Substitutions in a minibinder against a DUF1987 domain-containing protein

The target, a DUF1987 domain-containing protein from Bacteroidota: MDVLSIKGTSQYPEVLLNKKKGSLEFSGNSLPEDAKGFFEPIIDWINDYIQSPCEQTTISFRMIYYNTPSSKIIFQLLKKFEGIQKNEQSKVLVHWYYADDDIDMREAGGDYSENVKIPFKLIAYKE

The starting binder: MTEEEARRKLSEGPIGPLVERSKQKPPRDIDEHDWIILEGQMALRRYLKREGYSERDQQLIIAAYLEYMRRVKEVVEAALRAAQ

Backbone model:
Amino acid sequence: MDVLSIKGTSQYPEVLLNKKKGSLEFSGNSLPEDAKGFFEPIIDWINDYIQSPCEQTTISFRMIYYNTPSSKIIFQLLKKFEGIQKNEQSKVLVHWYYADDDIDMREAGGDYSENVKIPFKLIAYKE
Amino acid sequence: MTEEEARRKLSEGPIGPLVERSKQKPPRDIDEHDWIILEGQMALRRYLKREGYSERDQQLIIAAYLEYMRRVKEVVEAALRAAQ
Repeated sequence: MDVLSIKGTSQYPEVLLNKKKGSLEFSGNSLPEDAKGFFEPIIDWINDYIQSPCEQTTISFRMIYYNTPSSKIIFQLLKKFEGIQKNEQSKVLVHWYYADDDIDMREAGGDYSENVKIPFKLIAYKE
Repeated sequence: MTEEEARRKLSEGPIGPLVERSKQKPPRDIDEHDWIILEGQMALRRYLKREGYSERDQQLIIAAYLEYMRRVKEVVEAALRAAQ
């Protein structure tokens, strides 16, 4: 209820969602065969969280790779958080991590940040 | 490349059709329109990389794309409000 935790695999991201901390963390690979099915419990958790969000919400992405269906779902969940920030229900910040040699992931973070009204922090890391 | 040259690239040959394709999906709401803009941006970046544009020229063309599509969004928003 307050915490949703999904262990990552080579095809599914590690997910740690904490309602009391206002923290959402996604990492690893997202190549689900059924993206809608995999993300359904995550979206349900988010829909409940945004009813009474924390004053601050931090969303962290440390993705290695994700497919196009996952890319669209990431955008859709970001739009939900854009909504609660616009309504002043929560101050939302995205931490977008990318390996310092992964130009594509850095650019993806930039592309998302240009298309949602949520502040992004693009954070390079060494592998 | 200058900003004006980047804007002209949006309507030229192989780049113009990519921009027009991203406009042709009718949105159900403004969030779907925003996704269409982002999807088009990602496709445009892939195309420009494949064609060997410098990173600077890619950024200029993408900025021109976003400027144009955000103006289209204003028209879409007005149309969606009027349909209520």

All structures and changes in binding described here come from computer prediction, and none has been measured.

What do D31V, L38Y, R45F and K49R do to the starting binder? They are predicted to destabilize the complex greatly, leaving no reliable binding arrangement. All lie on the binder's third helix, where Leu38 rests against the target's Phe75, Asp111, Tyr112 and Asn115. Tyrosine may be too bulky there, while valine and phenylalanine cannot replace the salt bridges from Asp31 to the target's Lys79 and from Arg45 to its Glu107 and Asp111.

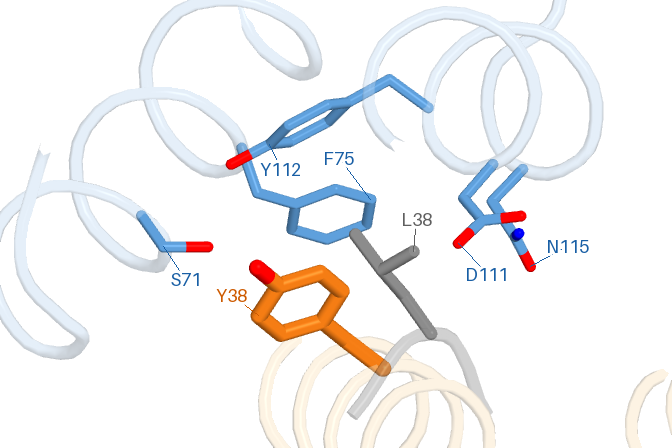
L38Y, laid onto the earlier pose, near the target's Phe75, Asp111 and Tyr112, with the old side chain gray, the new one orange and target residues blue. Dashes in these pictures mark polar contacts in a single prediction; a bond that most other predictions lack is treated as absent in the text.

How does the starting binder respond to D31N and D34T? The mutant is predicted to destabilize the complex. Both aspartates form salt bridges with the target's Lys79. Asn31 offers it only a hydrogen bond and close contact, while Thr34 lies against the target's Phe75 and Asn115. Leaving the lysine without an acidic partner may be the cost.

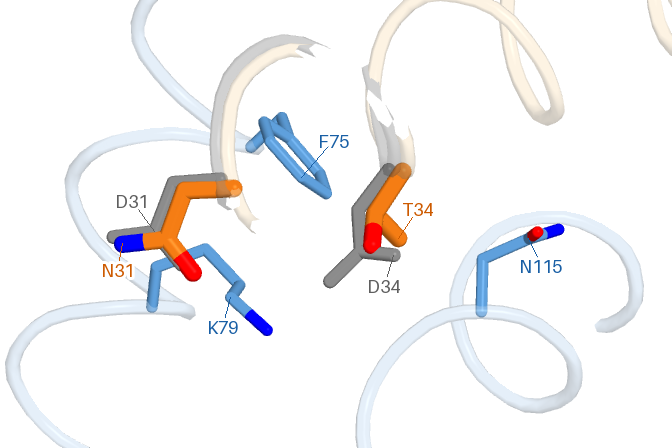
D34T and D31N beside the target's Phe75, Lys79 and Asn115.

What about Q41T with K49M? A large destabilization is predicted. The binder's Gln41 hydrogen bonds to the target's Asp111, Glu114 and Asn115, but the shorter threonine keeps only the bond to Asn115. Met49 touches the target's Glu107 but gives up lysine's salt bridges to it and to Asp104. Either loss could matter, and the starting binder remains the best design so far.

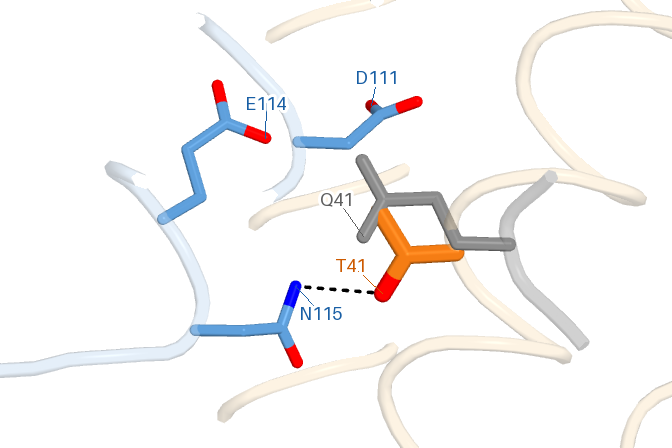
Q41T with the target's Asp111, Glu114 and Asn115.

What follows from P17R and M42F? Together they are predicted to stabilize the complex. On the third helix, Met42 only grazes the target's Ser71 and Asp111, whereas Phe42 settles against its Asp111 and Tyr112. The broad ring probably fills this space better, even though the binder's Glu32 loses a salt bridge to the target's Lys72. Position 17, on the second helix, stays off the interface, but an indirect contribution is possible. Both substitutions are carried forward in the best design so far.

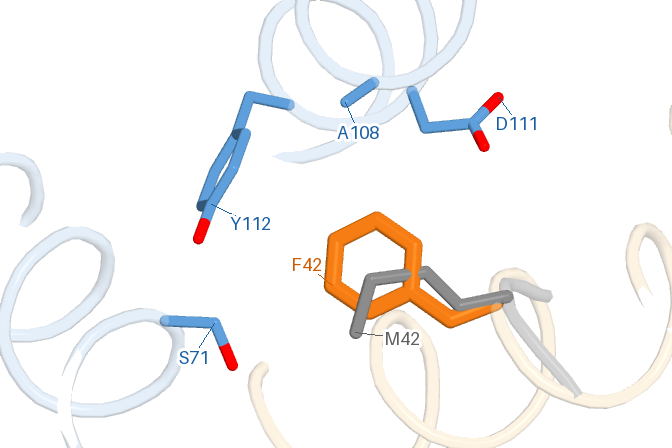
M42F among the target's Ser71, Ala108, Asp111 and Tyr112.

How do Y47E and M69V compare with that design? The prediction is that they destabilize the complex. Neither position, on the third and fourth helices respectively, keeps contact with the target before or after, so the contacts offer no explanation. The smaller side chains might support the binder's own fold less well.

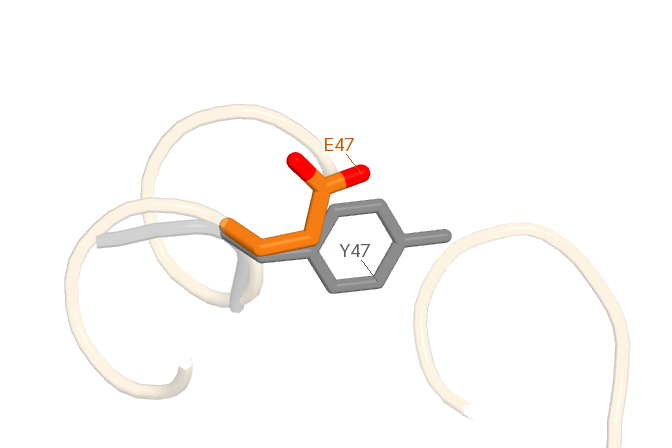
Y47E, with no target residue near enough to be drawn.

What happens with D31K, Q41D, E55K and Q59D? This mutant is predicted to destabilize the complex severely, and its placement on the target is uncertain. The binder's Asp31 and Glu55 pair with the target's Lys79 and Arg106, so lysines would set positive against positive. Asp41 would likewise bring negative charge toward the target's Asp111 and Glu114. Repulsion is a plausible cause.

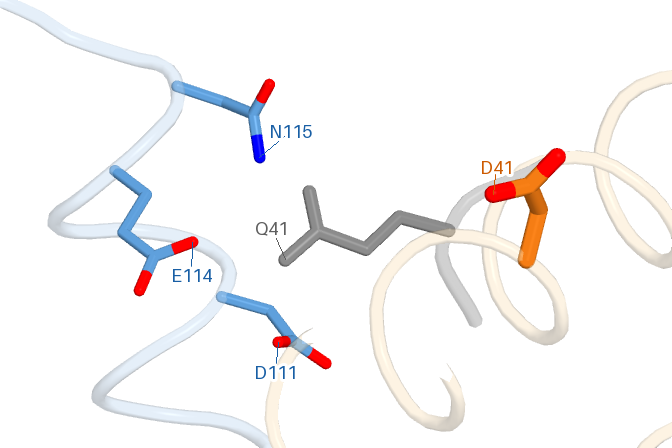
Q41D with the target's Asp111, Glu114 and Asn115.

And L38S with E55M? The pair is predicted to be strongly destabilizing, with no dependable model of the complex. Serine is small and polar, and would leave much of Leu38's space against the target's Phe75 and Tyr112 empty. Methionine on the fourth helix also cannot keep Glu55's salt bridge to the target's Arg106.

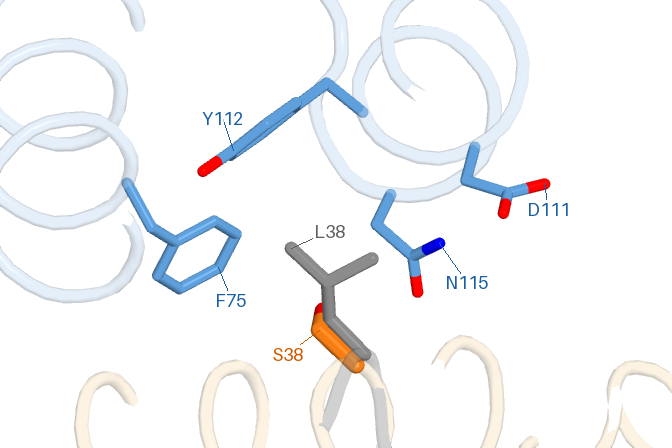
L38S, laid onto the earlier pose, beside the target's Phe75, Asp111, Tyr112 and Asn115.

Where do D31P, Y53F, A63N and L66R lead? They are predicted to destabilize the complex. Pro31 loses aspartate's hold on the target's Lys79. On the fourth helix, Arg66 leans on the target's Glu114 as leucine does and adds a hydrogen bond to its backbone, while the binder's Arg70 loses its own bond there. Positions 53 and 63 stay clear of the target. Proline may be responsible, but this mutant cannot separate the effects.

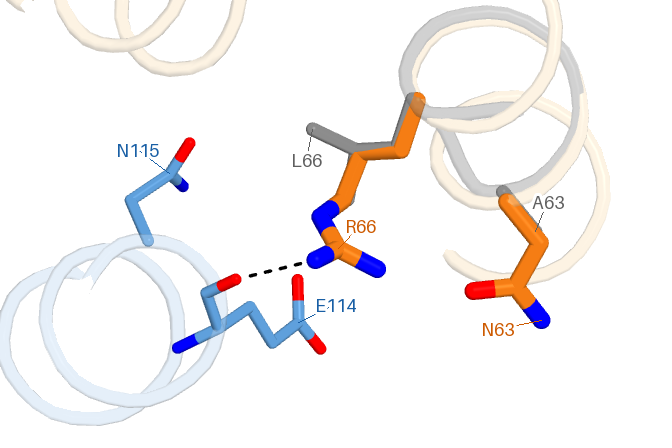
L66R and A63N near the target's Glu114 and Asn115.

What is the effect of F42I, R45N, L66Q and R70N? A sharp destabilization is predicted, and no convincing bound structure emerges. Isoleucine lacks the ring that Phe42 lays against the target's Tyr112. The asparagines are uncharged and probably too short to reach the arginines' partners on the target: Glu107 and Asp111 for Arg45, and the Glu114 backbone for Arg70.

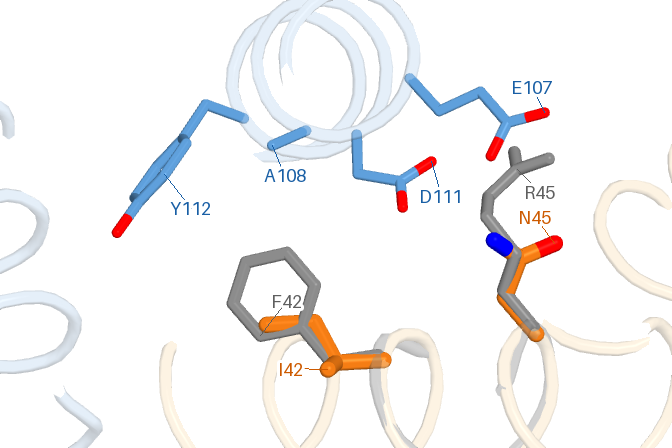
F42I and R45N, laid onto the earlier pose, near the target's Glu107, Ala108, Asp111 and Tyr112.

How do I37L and L38M fare? They are predicted to destabilize the complex greatly. Yet Met38 meets the same target residues as leucine, position 37 still just brushes the target's Asn115, and elsewhere only the close fit of the binder's Asp31 against the target's Lys79 is lost. The contacts do not explain so large a change. Perhaps flexible methionine fits less snugly than branched leucine.

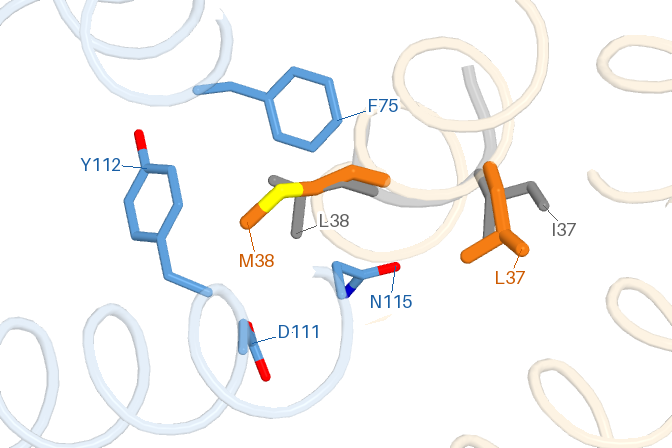
L38M and I37L with the target's Phe75, Asp111, Tyr112 and Asn115.

What comes of W35S, F42N, K49R and L66T? The predicted result is a heavily destabilized complex with no well-defined arrangement. The binder's Trp35 covers the target's Ser71, Lys72 and Phe75, a surface that serine could hardly span. Asn42 and Thr66 also replace hydrophobic side chains with smaller polar ones, so lost packing is a likely reason.

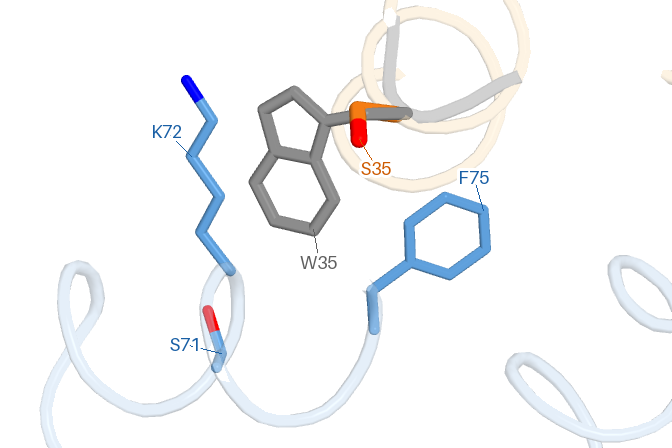
W35S, laid onto the earlier pose, beside the target's Ser71, Lys72 and Phe75.

What about D31E, L38I, E55L and I62M? These are predicted to destabilize the complex substantially. Ile38 still meets the target's Phe75, Tyr112 and Asn115 but no longer its Asp111, hinting that shape matters here as well as hydrophobicity. Glu31 touches the target's Phe75 and Lys79 without a salt bridge, Leu55 loses the bridge to its Arg106, and Met62 gives up a faint contact with its Glu114. These losses may add up.

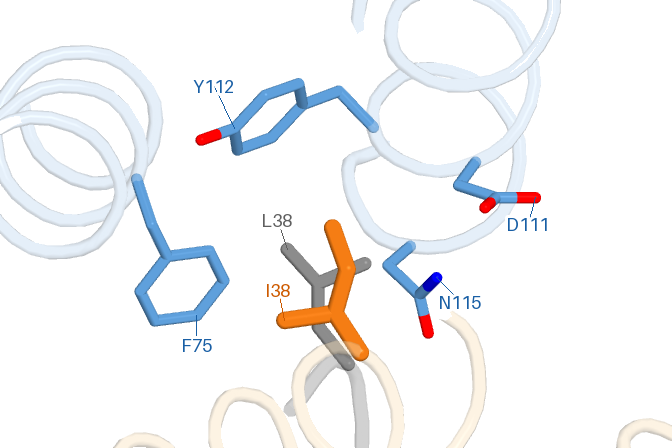
L38I among the target's Phe75, Asp111, Tyr112 and Asn115.

How does the design take I37P, F42N, I62R and R70K? The mutant is predicted to be far less stable as a complex, with no trustworthy docking. Ile37 and Ile62 touch the target only lightly, but proline lacks the backbone hydrogen a helix needs and could kink the third helix. Asn42 also removes the aromatic contact with the target's Tyr112.

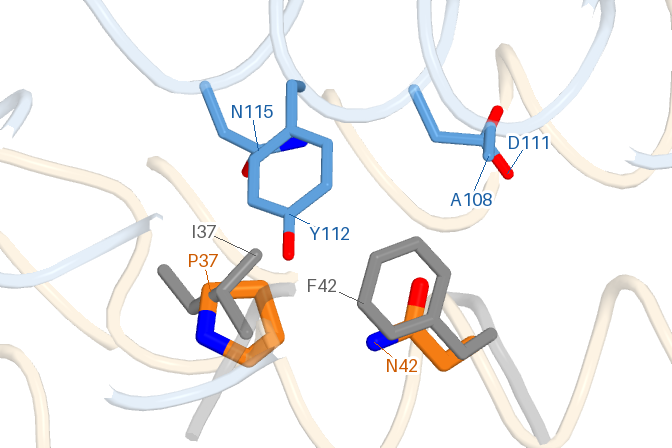
F42N and I37P, laid onto the earlier pose, near the target's Ala108, Asp111, Tyr112 and Asn115.

What do P26A and L66R change? The predicted stability of the complex stays about the same. Position 26 is in a loop away from the target. Arg66 again bonds to the backbone of the target's Glu114, while the binder's Arg70 loses that bond and its Arg45 loses the salt bridge to the target's Glu107. Gain and loss may cancel, and the P17R and M42F mutant remains the best design so far.

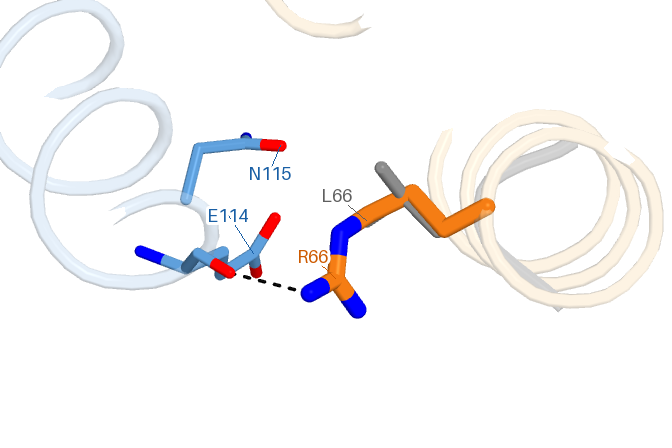
L66R beside the target's Glu114 and Asn115.

And if L38S is paired with L66E? The complex is predicted to be greatly destabilized, and the binder finds no clear position. Ser38 again removes leucine's bulk beside the target's Phe75 and Tyr112. Glu66 would also put a negative charge next to the target's Glu114, so lost packing and repulsion could both contribute.

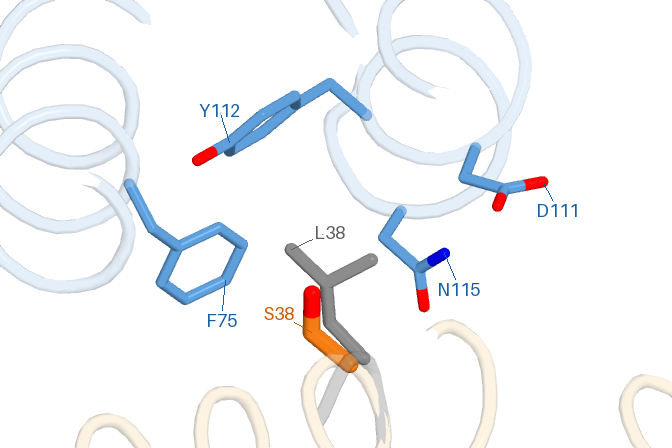
L38S, laid onto the earlier pose, with the target's Phe75, Asp111, Tyr112 and Asn115.

What results from P14A, D31P, R70Q and R71A? They are predicted to destabilize the complex markedly, leaving its structure in doubt. Pro31 cannot form aspartate's salt bridge with the target's Lys79, and Gln70 may not reach the target's Glu114 backbone. Unlike the earlier Pro31 mutant, this one has no Arg66 to supply that bond, which may be part of the difference. Pro14 and Arg71 have no lasting target contacts to lose.

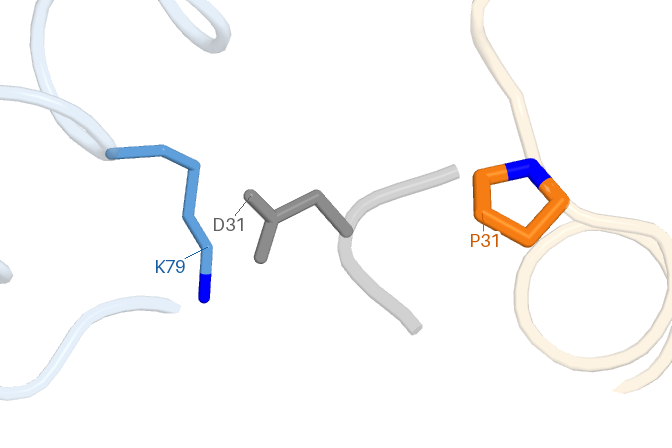
D31P, laid onto the earlier pose, near the target's Lys79.

How do L38K and Q41R perform? A major destabilization is predicted, with no credible bound arrangement. Positive charges might seem to suit the target's Asp111 and Glu114. However, Lys38 would probably bury its charge against the target's Phe75 and Tyr112, and arginine may be too long to reproduce Gln41's hydrogen bonds.

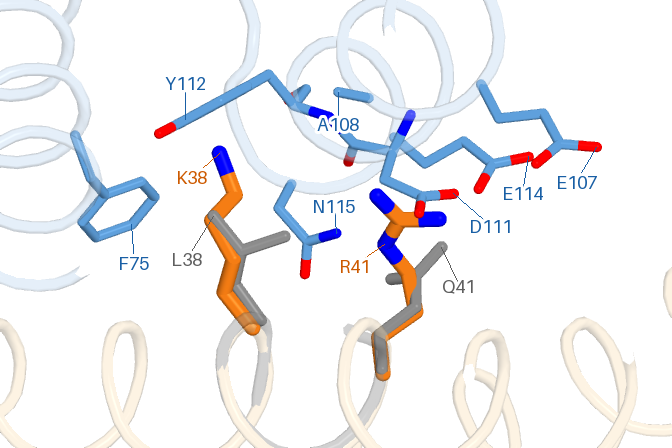
L38K and Q41R, laid onto the earlier pose, near the target's Phe75, Asp111, Tyr112 and Glu114.

What do P27K, A63N, L66R and V76F do together? This mutant is predicted to stabilize the complex. Arg66 takes over Arg70's hydrogen bond to the backbone of the target's Glu114. The binder's Arg45 loses its bridge to the target's Glu107 but lies closer against Asp111, Lys49 rests against Glu107, and Asp31 loosens from the target's Lys79. Earlier Arg66 mutants show no gain, so the other substitutions may help indirectly, though none touches the target steadily. All four are carried forward in the best design so far.

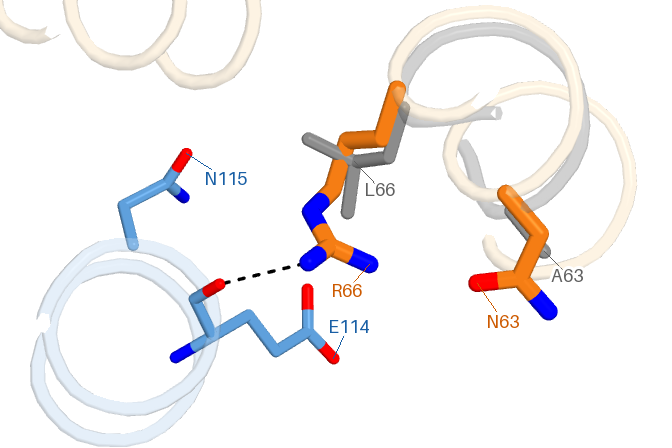
L66R and A63N with the target's Glu114 and Asn115.

What happens on adding D31E and K49L? The complex is predicted to be about as stable as before. Glu31 lies against the target's Lys79, which Asp31 now only skims. Leu49 gives up the salt bridges to the target's Asp104 and Glu107, while the binder's Arg45 regains its bridge to Glu107, perhaps compensating. Lys49 thus appears dispensable here, which casts more suspicion on Q41T in the earlier pairing with K49M. Neither substitution is kept.

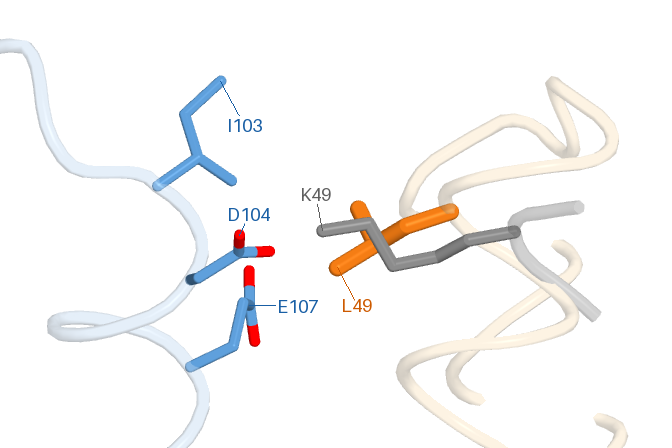
K49L near the target's Ile103, Asp104 and Glu107.

The best design overall carries P17R, P27K, M42F, A63N, L66R and V76F. It is predicted to form a far more stable complex than the starting binder, with a confidently modelled interface.

Its sequence: MTEEEARRKLSEGPIGRLVERSKQKPKRDIDEHDWIILEGQFALRRYLKREGYSERDQQLIINAYREYMRRVKEVFEAALRAAQ

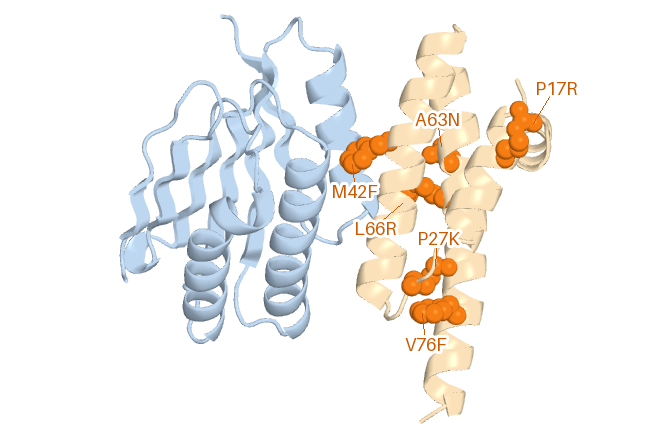
The whole final complex, with the target pale blue, the binder pale orange and side chains that differ from the start as orange spheres.

For this target, the predictions favor a hydrophobic center on the binder's third helix: Trp35 over the target's Ser71, Lys72 and Phe75, Leu38 against its Phe75 and Tyr112, and aromatic Phe42 against its Asp111 and Tyr112. Every mutant that replaces Leu38 is predicted to bind far more weakly, even with methionine or isoleucine, though each also carries other substitutions.

Around that center, they favor matched polar partners. The binder's Gln41 hydrogen bonds to the target's Asp111, Glu114 and Asn115, and its Arg45 pairs with Asp111. Acidic Asp34 and Glu55 meet the target's Lys79 and Arg106, while Gln59 and Arg66 on the fourth helix hydrogen bond to the target's Glu114. Positions 31 and 49 seem more forgiving in the final design. The predictions argue against shrinking the central side chains or giving them a charge, placing like charges face to face, putting proline in the binding helix, and assuming that positions away from the target can be changed freely.